Student: What is the target, and where is its site?

Tutor: It is a mobile element protein, or one domain of it. An antibody Fv faces a site of loops, strands and a helical edge. All structures and binding effects here are computed, not measured.

Student: The target sequence is: MNKTWEKVFEYASSPLEGTMSRKLREGVSIQINEGKIYKKAVLFLGEEFVRITEEEEGQKINTYYDWTSIGSIRTYSKTK

The starting Fv is: VH: QVQLQQPGTDLVKPGASVKLSCKASGYTSTEDLIHWVKQRPGQGLEWIGNIAPGYDKVNQNEKFKNKATLTVDKSSSTAYMHLSSLTSEDSAVYYCAIAVQNNKYWGQGTTLTVSS VL: DIVMTQSQKFMSTSVGDRVSVTCKASQNIEKDVAWYQQKPGQSPKALIYSATTRQSGVPDRFTGSGSGTDFTLTISDVQSEDLTEYFCEQYYTDLRTFGGGTKLEIK

In silico complex, binder last:
């Protein structure tokens, strides 16, 4: 687990009740390696990977990132 | 059905250490957090920390940094909390809890008495 | 640390009434609040998570409301077994905190 990226994900998300899984905070989006922008997702910070889970049209979509494959994380936060 | 088993009581002397157990049955996942909570007689709930069964990730209340050590034995689905240098202030009921599929389940608690 | 304040330590009510238990967070915690019931000599029992969602098996007379900093657990048609203690908990951060508790007593 990469401790730098772990802190970024912890900044951008909050725990789901009682699990290691987290949800993105209200108004926060994340973008990994200049790829897809995730606006509503559940994150799992595993030992060897991060899993991003999205729900789209009744389907769960899991995207896995090896910790070592993450070169950048951009966060988007709505300011009022 | 998810159940958490804790021993009912434990009696120890001041200065000793104790290892409290919490065995999960009915469902376990390496992603679910097992929480530990302290409740002194007549007082409210105090969160000690949590641990995930399959990972070396522990979140812990700073107050318990040097008092409690959280571990898990994955093969037996048992979480442990080691309490050191016991004093009368450690006399309490200690609960474990886990959330599975958005439902939170609590163990029955272990009543720890530290008495000379 | 996020402080969860239950300003009323004791509240009086009667069977059949409607009562509301309040919890205030020291900062915006969105809807990351859970509510628990604890009877004397028993472990806590989860009632509500995500501020408004009942856990499976919890009677409809228990409802949660609120977001941000102000949260409420409402019990409609109070039963005698409901005259016990209630706690809120925040899980907006990894360091969880509980409210101090509110005991419901017969009026």

Tutor: Numbering runs sequentially along each chain. Binder residues are marked VH or VL; unmarked residues are the target's.

Student: What happens to predicted binding with VL Tyr91→Leu, Tyr92→Phe and Asp94→Asn?

Tutor: It probably deteriorates, and no reliable pose emerges. Originally, VL Tyr91 rests against Leu16 and Glu17, VL Tyr92 hydrogen-bonds to Arg25, and VL Asp94 pairs with Arg22. Losing that last charge may matter.

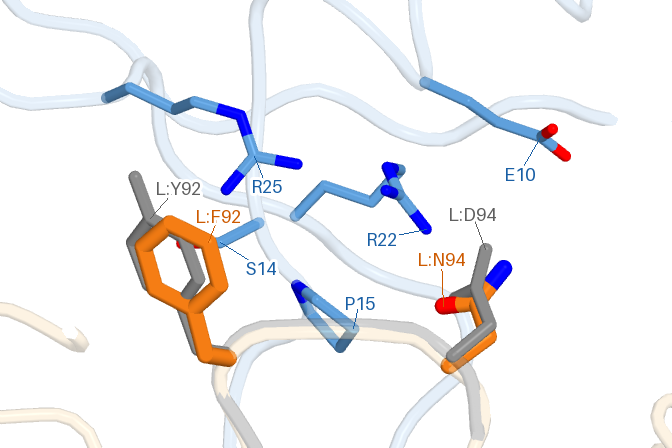
VL Tyr92→Phe and Asp94→Asn overlaid on the earlier pose near Arg22 and Arg25, with old side chains gray, new ones orange and target residues blue. These views use one predicted model apiece and draw its polar contacts as dashes; a bond that most other predictions lack is treated as absent in the text.

Student: Is VL Asp32→Ser with Thr93→Pro an upgrade?

Tutor: No, a predicted downgrade, with no dependable pose. Serine cannot reproduce VL Asp32's salt bridge to Lys23, and proline might distort CDR-L3 beside Pro15.

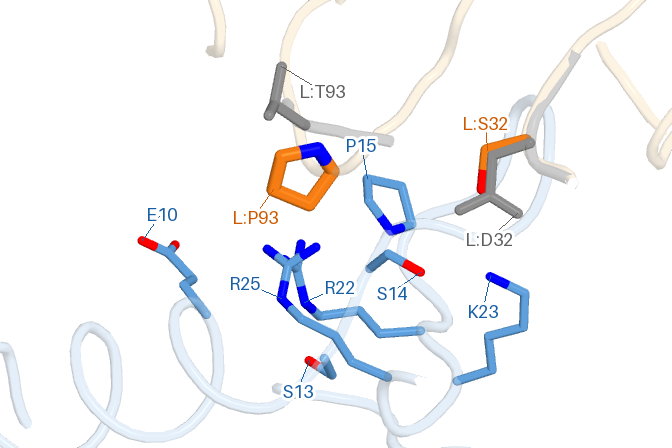
VL Asp32→Ser and Thr93→Pro overlaid on the earlier pose near Ser14, Pro15 and Lys23.

Student: What is your estimate for VH Gly54→Asn with VL Tyr91→Phe?

Tutor: Binding is preserved, by this estimate, so the starting design remains the current lead. VH 54 stays off the target, while VL Phe91 keeps Glu17 but loses Leu16. The hydroxyl seems dispensable.

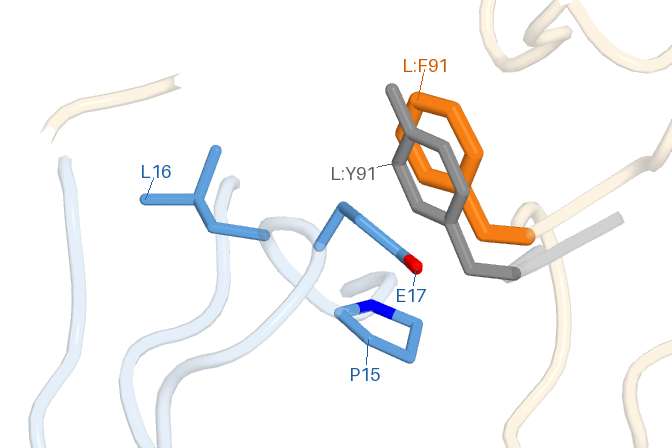
VL Tyr91→Phe near Leu16 and Glu17.

Student: Would VH Thr30→Ala and Leu33→Phe with VL Tyr91→Gln be expected to raise or lower binding?

Tutor: Raise it, most likely; this mutant becomes the current lead. VH 30 stops grazing Met20. VH Phe33 keeps the leucine's Met20 contact but gives up Gly18 and Thr19. VL Gln91 lies against Glu17, which gains a salt bridge from VL Arg96. That pairing may help, though no single replacement can take credit.

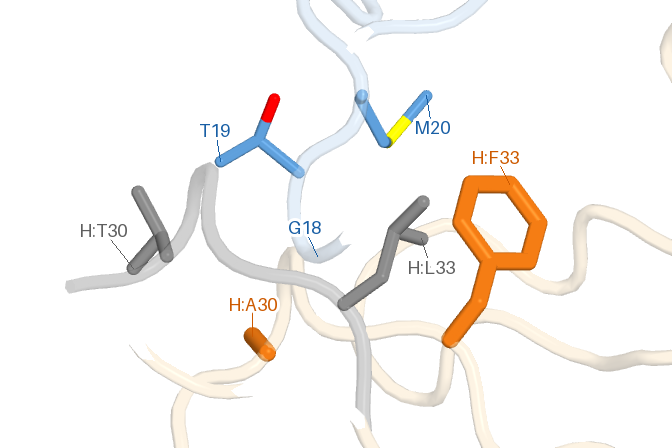
VH Leu33→Phe and Thr30→Ala near Gly18, Thr19 and Met20.

Student: Do VH Tyr55→Asn and Lys104→Ala with VL Glu30→Lys cost us anything?

Tutor: Yes, a large predicted loss, with no credible pose. They remove the ring against Met20 and Phe44, delete a salt bridge to Glu17, and swap Lys23's acidic partner for a potentially repelling charge.

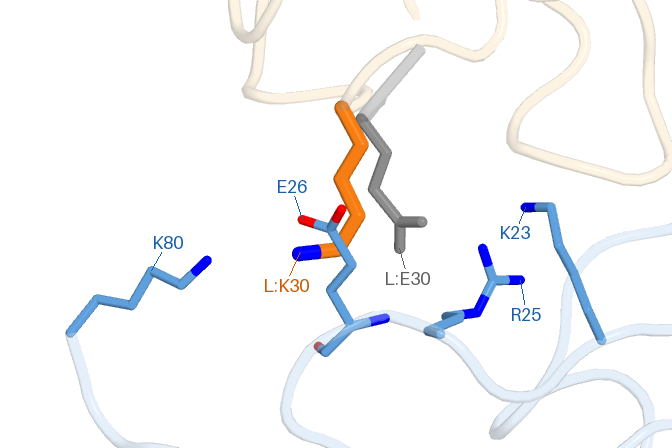
VL Glu30→Lys overlaid on the earlier pose near Lys23, Arg25 and Glu26.

Student: What happens with VH Phe33→Leu and Val58→Thr plus VL Gln91→Trp?

Tutor: Predicted binding probably stays level, and the current lead stands. VH Leu33 regains Gly18 and Thr19, VL Trp91 reaches Leu16, and VH 58 remains uninvolved. Against that, VL Glu30 loses Lys23, so the effects may cancel.

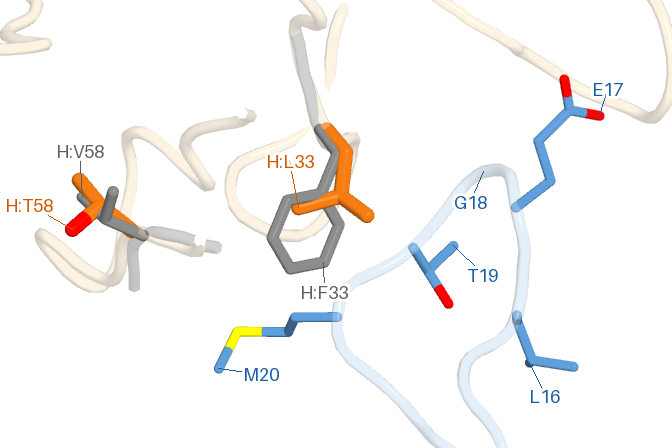
VH Phe33→Leu and Val58→Thr near Gly18, Thr19 and Met20, with the old binder overlaid on the new pose.

Student: Is VL Glu30→Pro with Tyr92→Gln an upgrade?

Tutor: No, a steep predicted downgrade, leaving the pose uncertain. Proline can neither pair with Lys23 nor offer a side-chain hydrogen bond to Glu26's backbone, and glutamine lacks the ring that lay against Arg25.

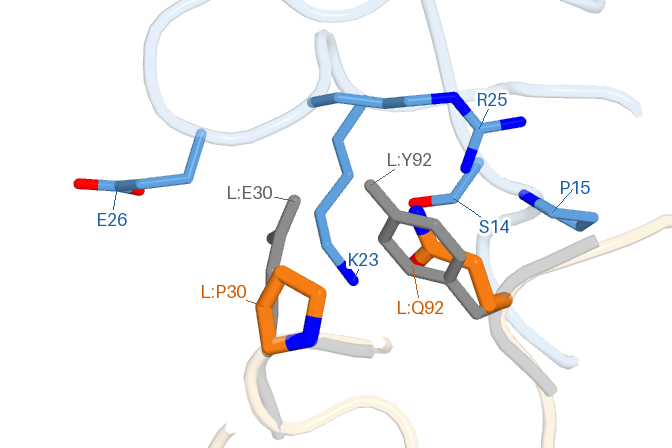
VL Tyr92→Gln and Glu30→Pro near Lys23, Arg25 and Glu26.

Student: Is VH Glu31→Arg with VL Tyr92→His and Asp94→Phe predicted to strengthen, weaken or preserve binding?

Tutor: They weaken it, by this estimate, and the Fv docks differently. VH 31 moves from Met20 to Arg74, VL 92 from Ser14 and Arg25 to Asn33, Tyr64 and Tyr65, and VL 94 from Arg22 to around Ser69. Removing both acids may undermine the original fit.

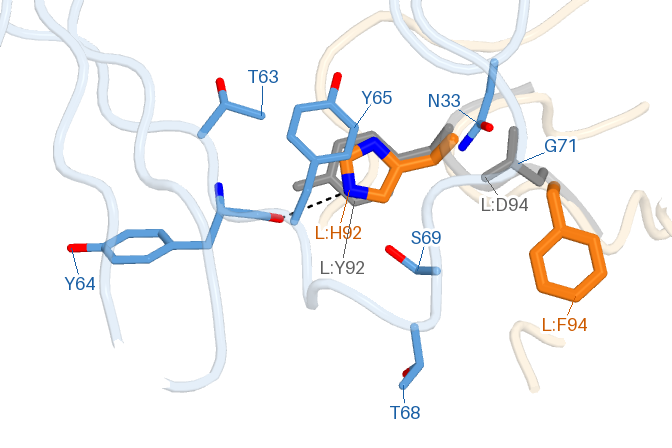
VL Tyr92→His and Asp94→Phe near Asn33, Tyr65 and Ser69, with the old binder overlaid on the new pose.

Student: Would VH Asp32→Ser with VL Thr53→Ser be predicted to raise or lower binding?

Tutor: Raise it greatly, most likely, making this the current lead. VH Ser32 brushes Gly18, as aspartate did, and now Met20; VL 53 makes no lasting contact. VH Tyr55 gains a hydrogen bond to Leu45's backbone, while VH Lys104 loses Glu17. The contacts hardly explain the gain, though shedding an acid near Glu17 might help.

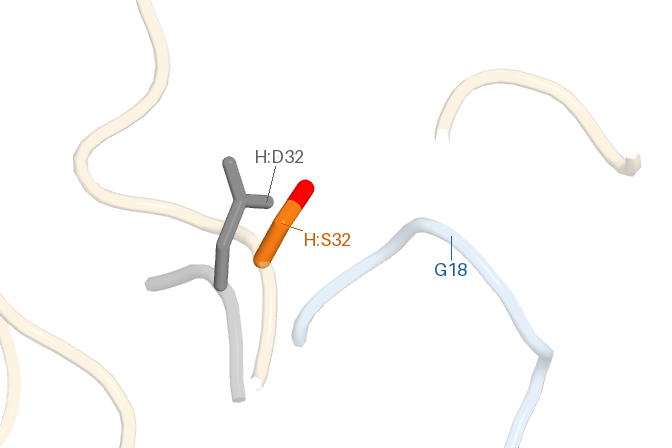
VH Asp32→Ser near Gly18.

Student: Do VH Ser32→Asn and Val58→Thr with VL Gln91→Tyr cost us anything?

Tutor: Yes, predicted binding falls sharply, although VH Asn32 hydrogen-bonds to Gly18's backbone. VL 91 still touches Glu17 and VH 58 stays clear, but VH Tyr55 loses Leu45 and VL Glu89 approaches the like-charged Glu17. Since the other two replacements resemble ones tolerated earlier, VH 32 may prefer a smaller residue.

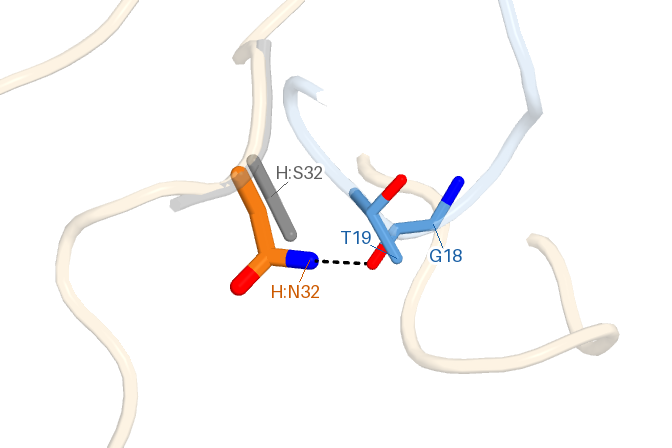
VH Ser32→Asn near Gly18 and Thr19.

Student: What happens with VH Pro53→Leu and VL Leu95→Val?

Tutor: Binding is predicted to improve, and this mutant becomes the current lead. Neither position steadily touches the target, before or after. VH Tyr55 loses Leu45, but VH Glu31 gains hydrogen bonds to Thr19 and Met20's backbone, suggesting an indirect adjustment of the loops.

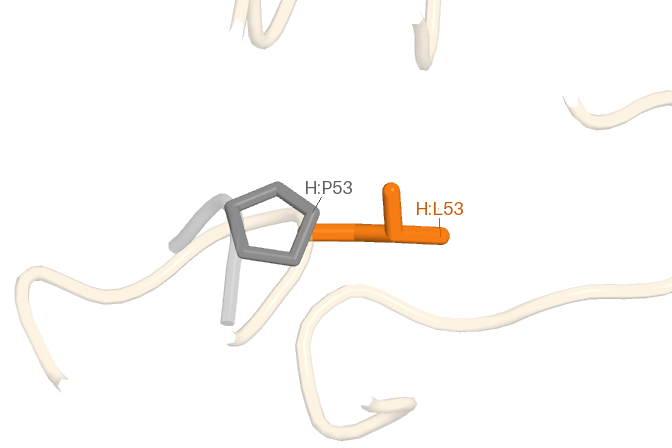
VH Pro53→Leu, with no target residue close enough to draw.

Student: Is VL Glu30→Pro with Asp94→Ser an upgrade?

Tutor: No, a major predicted downgrade, without a trustworthy pose. The acids that paired with Lys23 and Arg22 are both gone, plausibly leaving that basic patch poorly matched.

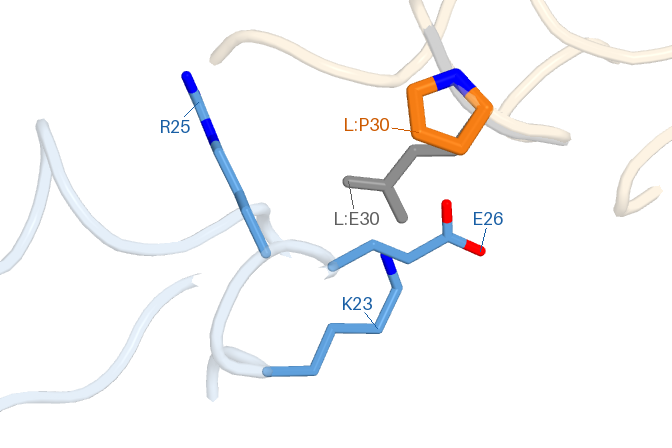
VL Glu30→Pro overlaid on the earlier pose near Lys23, Arg25 and Glu26.

Student: What is your estimate for VL Tyr92→His with Arg96→Asn?

Tutor: Binding weakens greatly, by this estimate. VL His92 keeps the backbone bond to Ser14 but loses Arg25, and the short, neutral VL Asn96 abandons the Glu17 salt bridge. VH Glu31 also loses its recently gained hydrogen bonds.

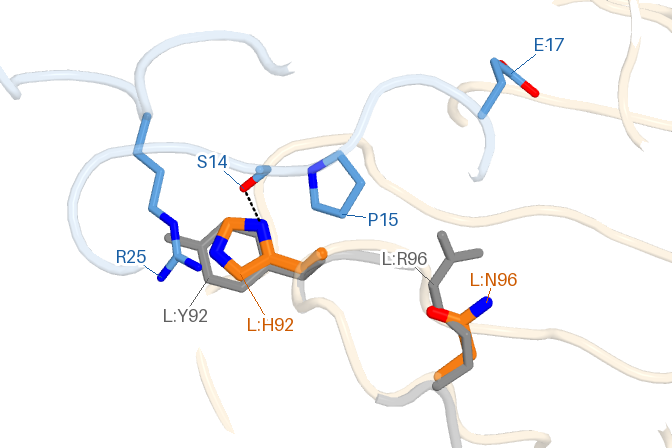
VL Tyr92→His and Arg96→Asn near Ser14, Glu17 and Arg25.

Student: Would VH Lys57→Tyr with VL Tyr92→Phe be expected to raise or lower binding?

Tutor: Lower it drastically, most likely. VL Phe92 keeps the tyrosine's contacts, so suspicion falls on VH 57. Its salt bridges to Glu6 and Glu10 become hydrogen bonds, and added packing against Met1 and Met20 apparently cannot replace the charge.

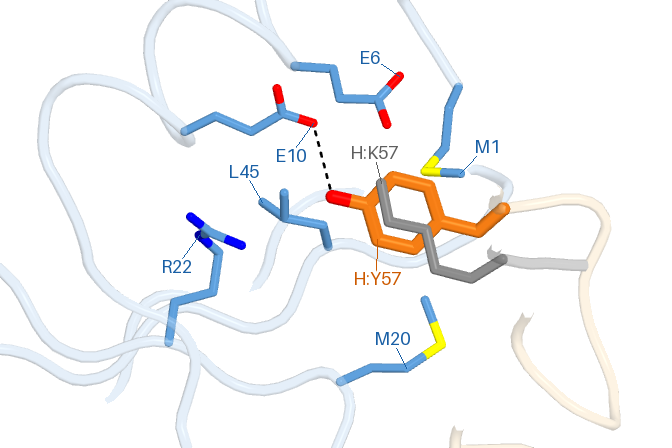
VH Lys57→Tyr near Glu6, Glu10 and Met20.

Student: Does VL Tyr92→Glu with Arg96→Asn cost us anything?

Tutor: Yes, a heavy predicted loss. VL Glu92 forms a salt bridge with Arg25, but the ring packing and backbone bonds to Ser14 and Arg25 disappear. VL 96 again loses Glu17, and VH Glu31 loses Thr19. A new charge pair seemingly cannot compensate.

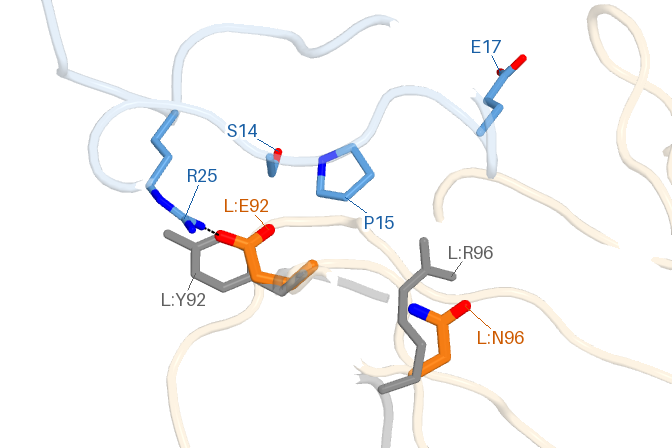
VL Tyr92→Glu and Arg96→Asn near Glu17 and Arg25.

Student: What happens with VL Glu30→His and Asp32→Trp?

Tutor: Binding is expected to deteriorate badly. VL His30 still touches Glu26, and VL Trp32 leans on Lys23 and hydrogen-bonds to Glu26. Neither retains its salt bridge to Lys23, which appears to need charge more than bulk.

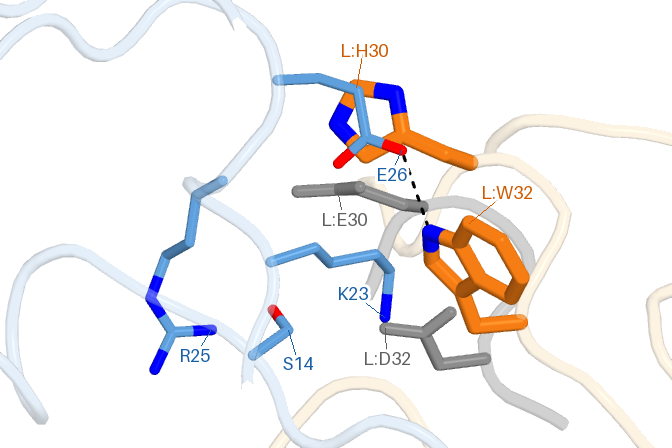
VL Glu30→His and Asp32→Trp near Lys23 and Glu26.

Student: Is VH Phe33→Glu with Ala99→Pro an upgrade?

Tutor: No, a severe predicted downgrade. VH Glu33 still meets Met20, but an acid likely suits that greasy side chain poorly. VH Pro99 touches Gly18 as well as Glu17 and may constrain CDR-H3. VH Glu31 loses Thr19 here too.

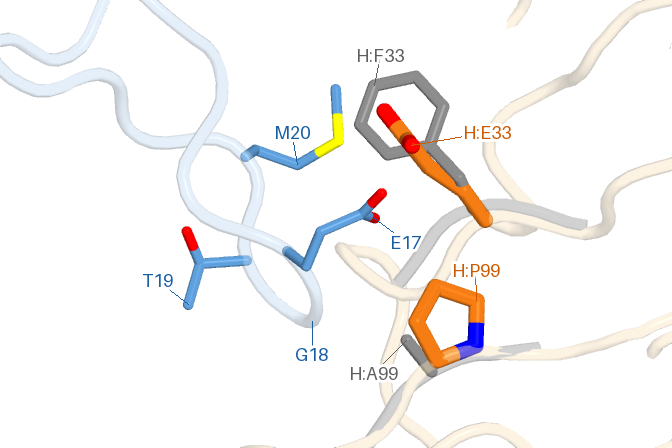
VH Phe33→Glu and Ala99→Pro near Glu17, Gly18 and Met20.

Student: Is VL Glu30→Ser with Gln91→Leu predicted to strengthen, weaken or preserve binding?

Tutor: It weakens it greatly, by this estimate. VL Leu91 keeps the Glu17 contact, whereas VL Ser30 only skims Glu26, losing both that backbone bond and Lys23. The missing glutamate is the likelier cause.

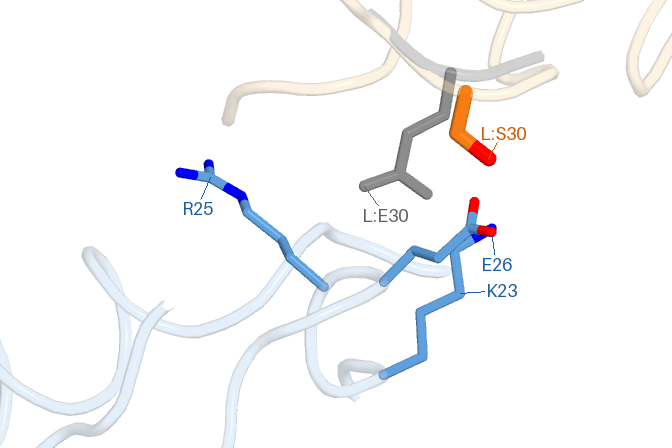
VL Glu30→Ser near Lys23, Arg25 and Glu26.

Student: Which design comes out best?

Tutor: The one combining VH Thr30→Ala, Asp32→Ser, Leu33→Phe and Pro53→Leu with VL Thr53→Ser, Tyr91→Gln and Leu95→Val. It has a confidently modelled interface and is predicted to bind far better than the start.

Its sequence is: VH: QVQLQQPGTDLVKPGASVKLSCKASGYTSAESFIHWVKQRPGQGLEWIGNIALGYDKVNQNEKFKNKATLTVDKSSSTAYMHLSSLTSEDSAVYYCAIAVQNNKYWGQGTTLTVSS VL: DIVMTQSQKFMSTSVGDRVSVTCKASQNIEKDVAWYQQKPGQSPKALIYSATSRQSGVPDRFTGSGSGTDFTLTISDVQSEDLTEYFCEQQYTDVRTFGGGTKLEIK

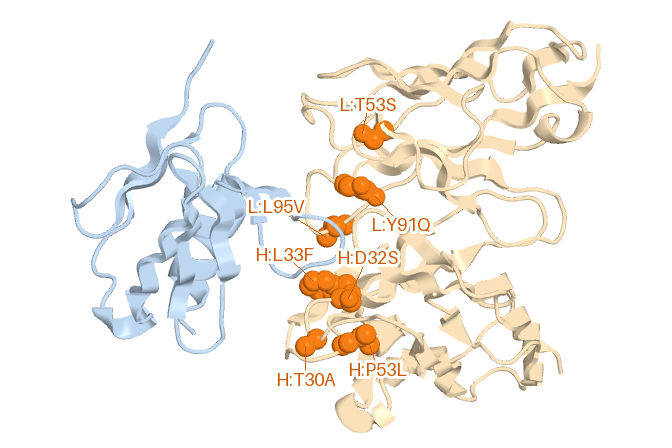
The final complex, target pale blue and binder pale orange, with side chains that differ from the start as orange spheres.

Student: So what does this target want from a binder?

Tutor: The predictions favor matched charges around a hydrophobic contact: acids at VL 30 and 32 for Lys23 and at VL 94 for Arg22, lysine at VH 57 for Glu6 and Glu10, and arginine at VL 96 for Glu17. They favor VH Phe33 or Leu33 and VH Tyr55 against Met20, VH Glu31 bonding to Thr19 and Met20, an aromatic ring at VL 92 against Arg25, and a small, neutral VH 32. VL 91 seems more flexible.

They argue against trading those charges for bulk or neutral hydrogen bonds, and against an acid at VH 33 or proline in the contact positions tried. Because the replacements come in groups, each of these preferences remains an inference.